User: What surface of the target does this minibinder cover? The target is the RstB2 protein, and the binder is 94 residues long.

Target sequence: MPLTVVVIGCEHSQGLSKKDDKPYNFAQVNYLAPNKGWSSDKGACQAVGLDKKQIAMSPNPSLVSVFKGLEDEFPLLCELSLDADPENPARNIVVDIKPVEA

Starting binder: DINKFRMIFRHRGFLLDMKLDAEKKVMHITIKPEGDKKLTDKEKGQIEILAKAIAGLHLESLGEEIIDATVEWEKISDKEHKATLTFEKRPLNQ

Computed backbone of the complex, before any changes:
């Protein structure tokens, strides 16, 4: 289930919630997408250029390290591999990344 | 002008300045190696892939898709190269 996008990086957030001290550990890939705007019967947004989009990513430390190893190469056209989120099997998350090679 | 787009960034040891004009169906790219980085055929291929992807994203924001893209290279000096991406386009959903 690969997804090919221009990746600009990732974020890995972990710690304790300020409300209840419950631990959190999540990650996401940041990528570029067309900025398409929106339209409704009450208004519109005309958009030009690119938009930053996010997709959930496994917080696996080895995957985070792969992104760290690519930091000098972003923005980079990459193939993202997705698989079911073990914490929420109804959604897919990024479990691997590899650059598209010439 | 919504047909024009410019992006300047570092990529694989090169400083890239990409100037897209969707109306003229061209992207002009200036490539400047950092330090002693060399612009090999492999690096040219990687830059072409990225340029086509970025041009495609901008065209998609205009409701269009890029087709038939070609790239021509020119060496200006040891410290500066230019690439010209020329393409055709068509409306999305045709």

Advisor: It covers a largely nonpolar patch of strands and loops, rich in leucine, valine and proline, with some charged side chains alongside. The binder meets this patch mainly through its first helix and first strand. All structures and binding outcomes discussed here come from computation, not from measurement.

User: What does His11Lys do, in the binder's first strand?

Advisor: The mutant is predicted to bind far worse than the starting design. Binder His11 forms hydrogen bonds to the backbone of target Glu73 and Pro75. A long, flexible, charged lysine may be poorly suited to such closely placed backbone partners, but the mutant cannot be positioned reliably on the target, so its contacts are unknown. His11 stays.

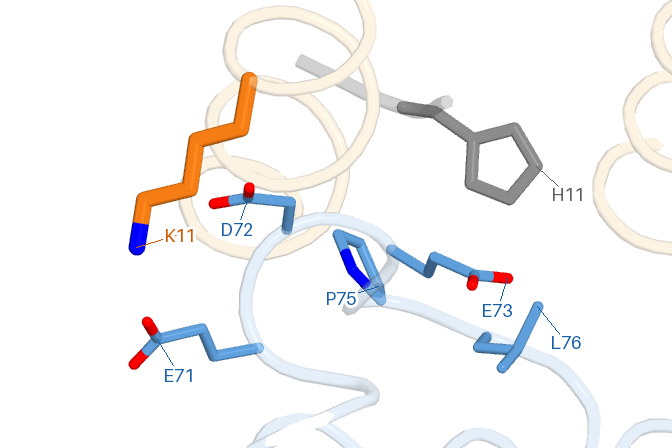
His11Lys is laid onto the earlier design's pose, with the old side chain gray, the new one orange, and target Glu71, Asp72, Glu73, Pro75 and Leu76 blue. In every panel, a dashed line is a polar contact in that particular model; the discussion ignores those that don't recur across predictions.

User: And Phe5Tyr, on the same strand?

Advisor: Predicted binding is about the same as for the starting design. Either ring rests against target Leu50, which suggests that the added hydroxyl neither disturbs this nonpolar contact nor adds much to it. The mutation is not kept.

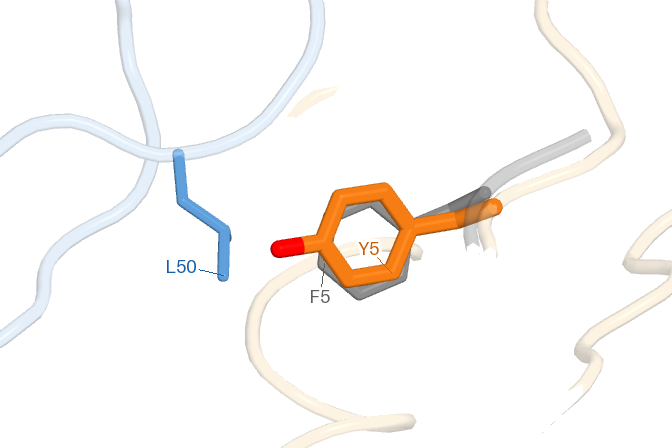
Binder Phe5Tyr is shown beside target Leu50.

User: What about Leu57Ala, in the first helix?

Advisor: It is predicted to diminish binding. In the starting design, binder Leu57 nestles among target Val6, Leu32, Ala33, Pro34 and Leu50. Alanine would probably leave much of that hydrophobic surface uncovered, although there is no dependable model of the mutant complex to confirm this. Leucine remains.

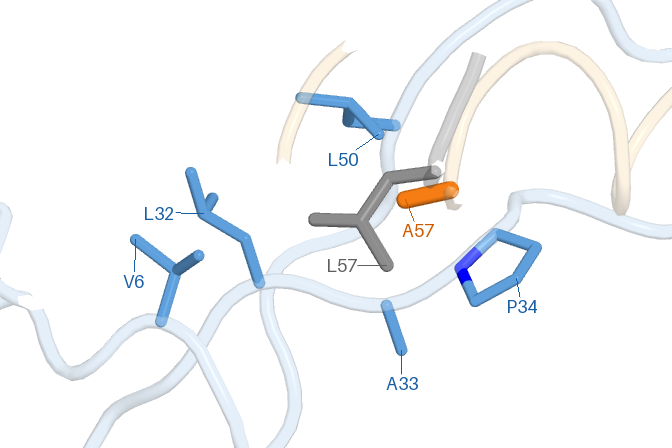
Binder Leu57Ala is shown with target Val6, Leu32, Ala33, Pro34 and Leu50.

User: How does Leu57Phe compare with the starting design?

Advisor: Predicted binding is weaker here too, and the mutation is dropped. The mutant's placement is uncertain, so the ring's contacts cannot be described. Since both a smaller and a larger nonpolar residue lose ground, the site around target Val6 and Leu32 seems to select for shape as well as hydrophobicity.

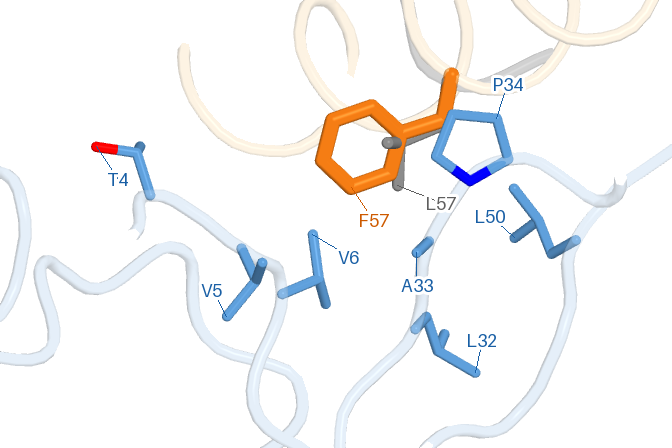
Binder Leu57Phe appears among target Thr4, Val5, Val6, Leu32, Ala33, Pro34 and Leu50.

User: What happens one helical turn away, with Ala53Lys?

Advisor: This mutation is predicted to destabilize the complex. Binder Ala53 touches target Leu77, and lysine keeps that contact while reaching target Val6. That valine also gains contact with binder Leu50 and loses it with binder Leu57. A long, charged side chain plausibly fits poorly between these nonpolar surfaces and disturbs its neighbours. The starting design is still the best design so far.

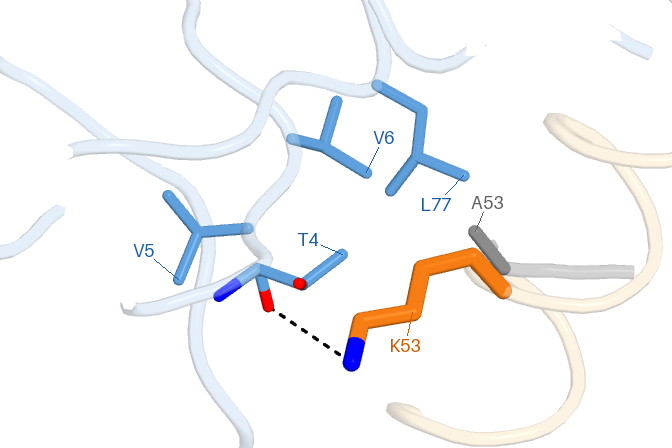
Binder Ala53Lys is drawn with target Thr4, Val5, Val6 and Leu77.

User: What is the effect of Arg6Ser, in the first strand?

Advisor: It is predicted to be harmless, with no real gain. Neither arginine nor serine makes a lasting contact with the target, which probably explains why losing the charge matters so little. Arg6 is retained.

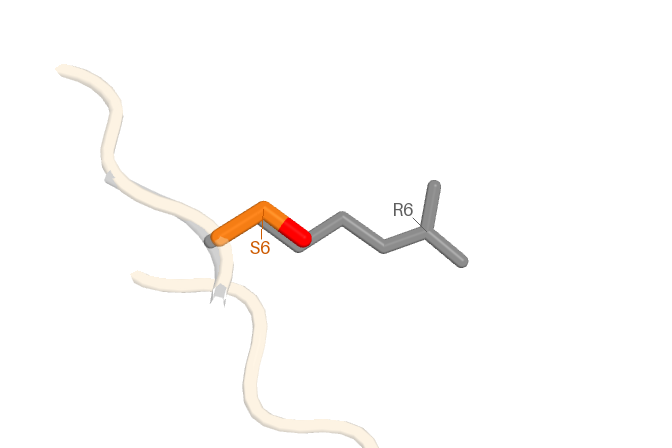
Binder Arg6Ser is shown with no target residue close enough to draw.

User: How does His58Phe fare, in the first helix?

Advisor: This mutant is predicted to bind better than the starting design. Binder His58 only grazes target Val48, Gly49 and Leu50, whereas phenylalanine settles against Gly49. Binder Ser61 and Leu62 also come into contact with target Val48. Glycine has no side chain and leaves room for a flat ring, so the less polar phenylalanine may help this part of the helix lie snugly against the target loop. His58Phe is carried forward in the best design so far.

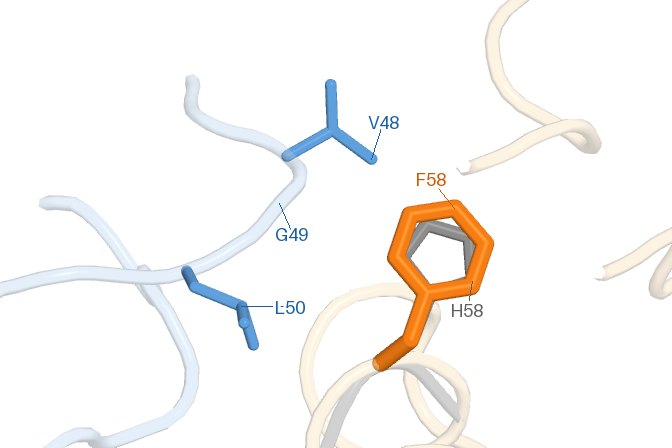
Binder His58Phe is shown next to target Val48, Gly49 and Leu50.

User: With Phe58 in place, what does Lys42Leu do?

Advisor: Predicted binding is essentially unchanged. Binder Lys42, in the first helix, merely brushes target Ala102, and leucine finds no consistent partner, so the added hydrophobic surface apparently goes unused. Binder Ser61 loses its contact with target Val48 at no evident cost. The mutation is left out.

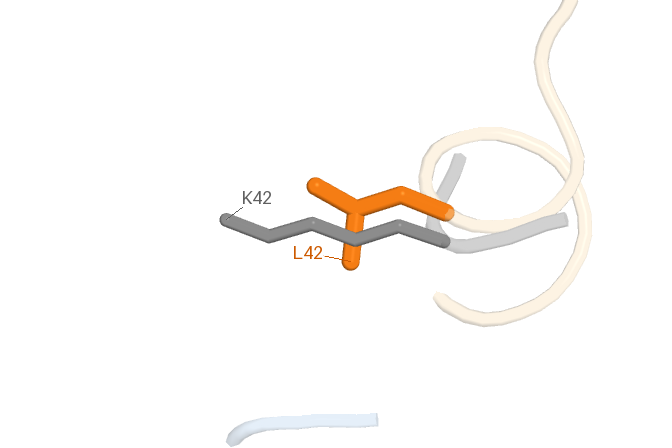
Binder Lys42Leu appears without target residues, as none is near enough.

User: And His81Tyr, in the binder's sixth strand?

Advisor: It is predicted to be neutral. Neither ring engages the target in any sustained way, consistent with a position outside the interface. The best design so far still carries only His58Phe.

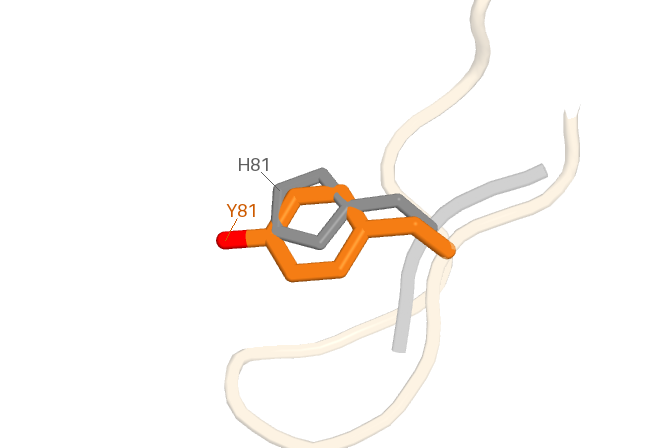
Binder His81Tyr is shown with no target residue in drawing range.

User: What comes of Glu60Tyr, in the first helix?

Advisor: The mutation is predicted to be harmful. Binder Glu60 lies against target Pro34 and Lys36 and forms a salt bridge with the lysine. Tyrosine touches the same residues but has no negative charge to offer. Binder Ser61 also parts from target Val48, but Lys42Leu tolerates that loss, so the missing salt bridge is the likelier cause. Glu60 stays.

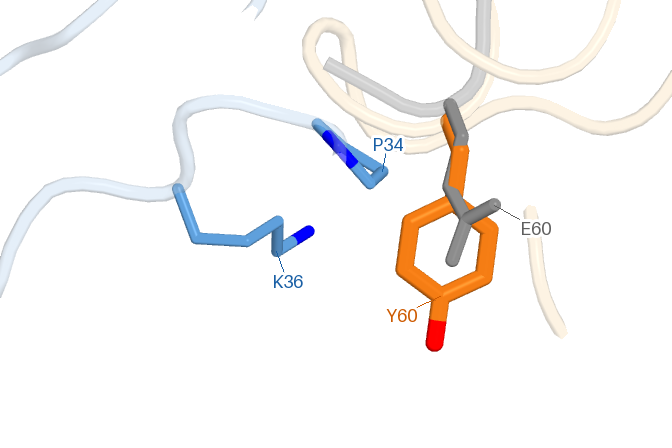
Binder Glu60Tyr is drawn beside target Pro34 and Lys36.

User: Back at binder position 53, what about Ala53Trp?

Advisor: It is predicted to bind worse than the best design so far. Tryptophan keeps alanine's contact with target Leu77 and extends to target Thr4 and Val6. As with lysine, target Val6 trades binder Leu57 for binder Leu50. A charged chain and an aromatic ring produce the same rearrangement, which points to bulk as the shared problem. Alanine is kept.

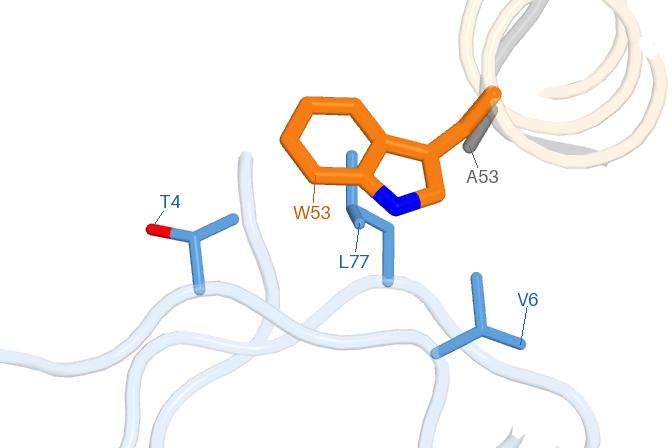
Binder Ala53Trp is shown with target Thr4, Val6 and Leu77.

User: What does Leu57Phe do now that the binder carries Phe58?

Advisor: Predicted binding is far weaker than for the best design so far. In that design, binder Leu57 contacts target Val6, Leu32 and Pro34. Phenylalanine keeps these and adds target Val5 and Ala33, while binder Leu50 gains target Val6. The contacts alone do not explain the large drop. One possibility is that the rigid ring crowds a site suited to leucine, touching more of the target while fitting it less well. Leu57 remains.

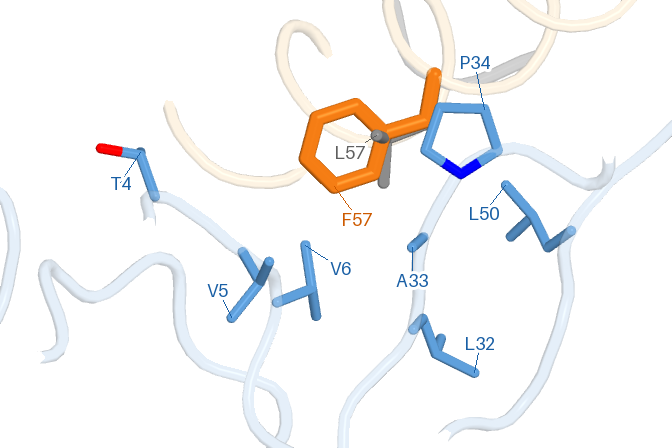
Binder Leu57Phe is displayed with target Thr4, Val5, Val6, Leu32, Ala33, Pro34 and Leu50.

User: How about His11Thr, in the first strand?

Advisor: It is predicted to boost binding. Threonine keeps histidine's hydrogen bond to the backbone of target Glu73 and gives up the one to Pro75. Elsewhere, binder Phe58 gains contact with target Val48. Threonine generally favors strands and holds its hydroxyl close to the main chain, so it may supply the Glu73 bond with an easier fit. That inference also agrees with the poor result for the much longer lysine. The best design so far becomes His11Thr/His58Phe.

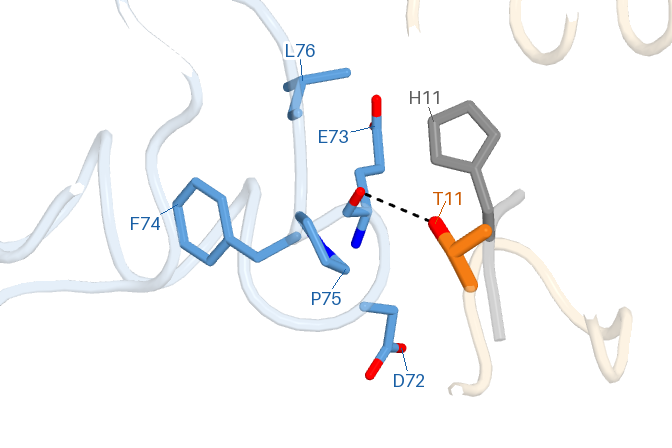
Binder His11Thr is shown alongside target Asp72, Glu73, Phe74, Pro75 and Leu76.

User: On that design, what does Met7Trp do?

Advisor: The mutant is predicted to bind about equally well. Binder Met7, in the first strand, scarcely reaches target Leu32 and Pro75, while tryptophan sits firmly against both. A hydrogen bond also appears between binder Gln46 and target Glu101. There seems to be room for the large ring, but the contacts do not reveal why it brings no gain. It is not adopted.

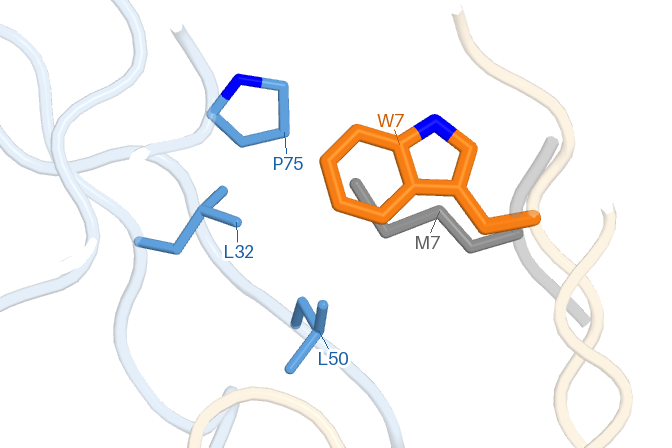
Binder Met7Trp is drawn with target Leu32, Leu50 and Pro75.

User: And Ile49Leu, in the first helix?

Advisor: This swap is predicted to be harmless, leaving binding about level. Both isomers contact target Leu77, Val100 and Ala102, so this nonpolar patch appears to accept either branching pattern. Ile49 stays.

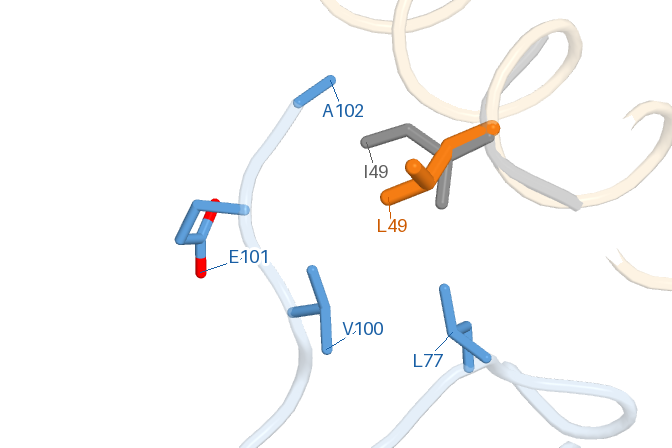
Binder Ile49Leu appears with target Leu77, Val100, Glu101 and Ala102.

User: What happens with Phe5His?

Advisor: Predicted binding hardly changes. Binder Phe5 leans on target Leu50, whereas histidine only skims target Val48 and Gly49. Binder Phe58 picks up target Leu50, while binder Phe58, Ser61 and Leu62 all lose target Val48. Phe58 may be compensating for the more polar ring at position 5, and the Val48 contacts are apparently not essential in themselves. The mutation is not carried forward.

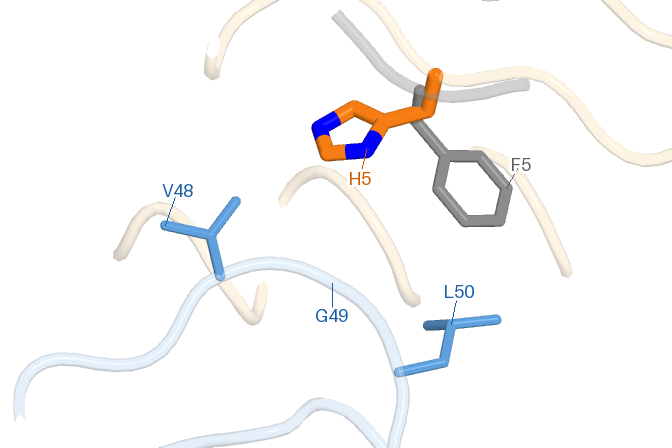
Binder Phe5His is shown near target Val48, Gly49 and Leu50.

User: Which design is best overall?

Advisor: His11Thr/His58Phe, which is predicted to bind far better than the starting design and has a confidently modelled interface.

Final binder: DINKFRMIFRTRGFLLDMKLDAEKKVMHITIKPEGDKKLTDKEKGQIEILAKAIAGLFLESLGEEIIDATVEWEKISDKEHKATLTFEKRPLNQ

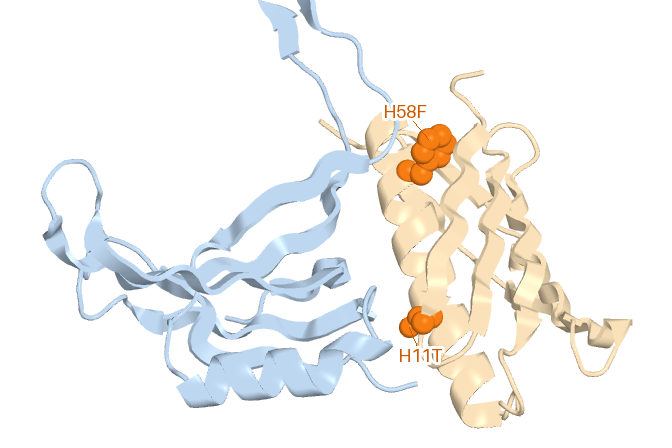
The whole final complex shows the target in pale blue and the binder in pale orange, with the His11Thr/His58Phe side chains as orange spheres.

User: So what does this target want from a binder?

Advisor: The predictions favor a helix whose nonpolar side chains are sized to the surface. That means leucine at binder position 57, against target Val6, Leu32 and Pro34, and a small alanine at 53, against target Leu77. Phenylalanine is preferred to histidine at 58, over target Val48 and Gly49, while either isoleucine or leucine serves at 49. Binder Phe9 and Leu50 cover target Pro75, though no mutant tests them.

Among polar contacts, the predictions favor a compact threonine at binder position 11, bonded to the backbone of target Glu73, and glutamate at 60, paired with target Lys36. In the final model, binder Arg12 adds a salt bridge to target Glu73 and a backbone hydrogen bond to target Asp72, and binder Ser61 bonds to the backbone of target Gly49. These positions are also untested.

The changes to avoid, as predicted, are lysine at binder position 11, bulk at 53, alanine or phenylalanine at 57, and trading the charge at 60 for tyrosine. The substitutions tried at 5, 6, 7, 42 and 81 make little difference. On this surface, a side chain's fit appears to matter more than how much of the target it touches.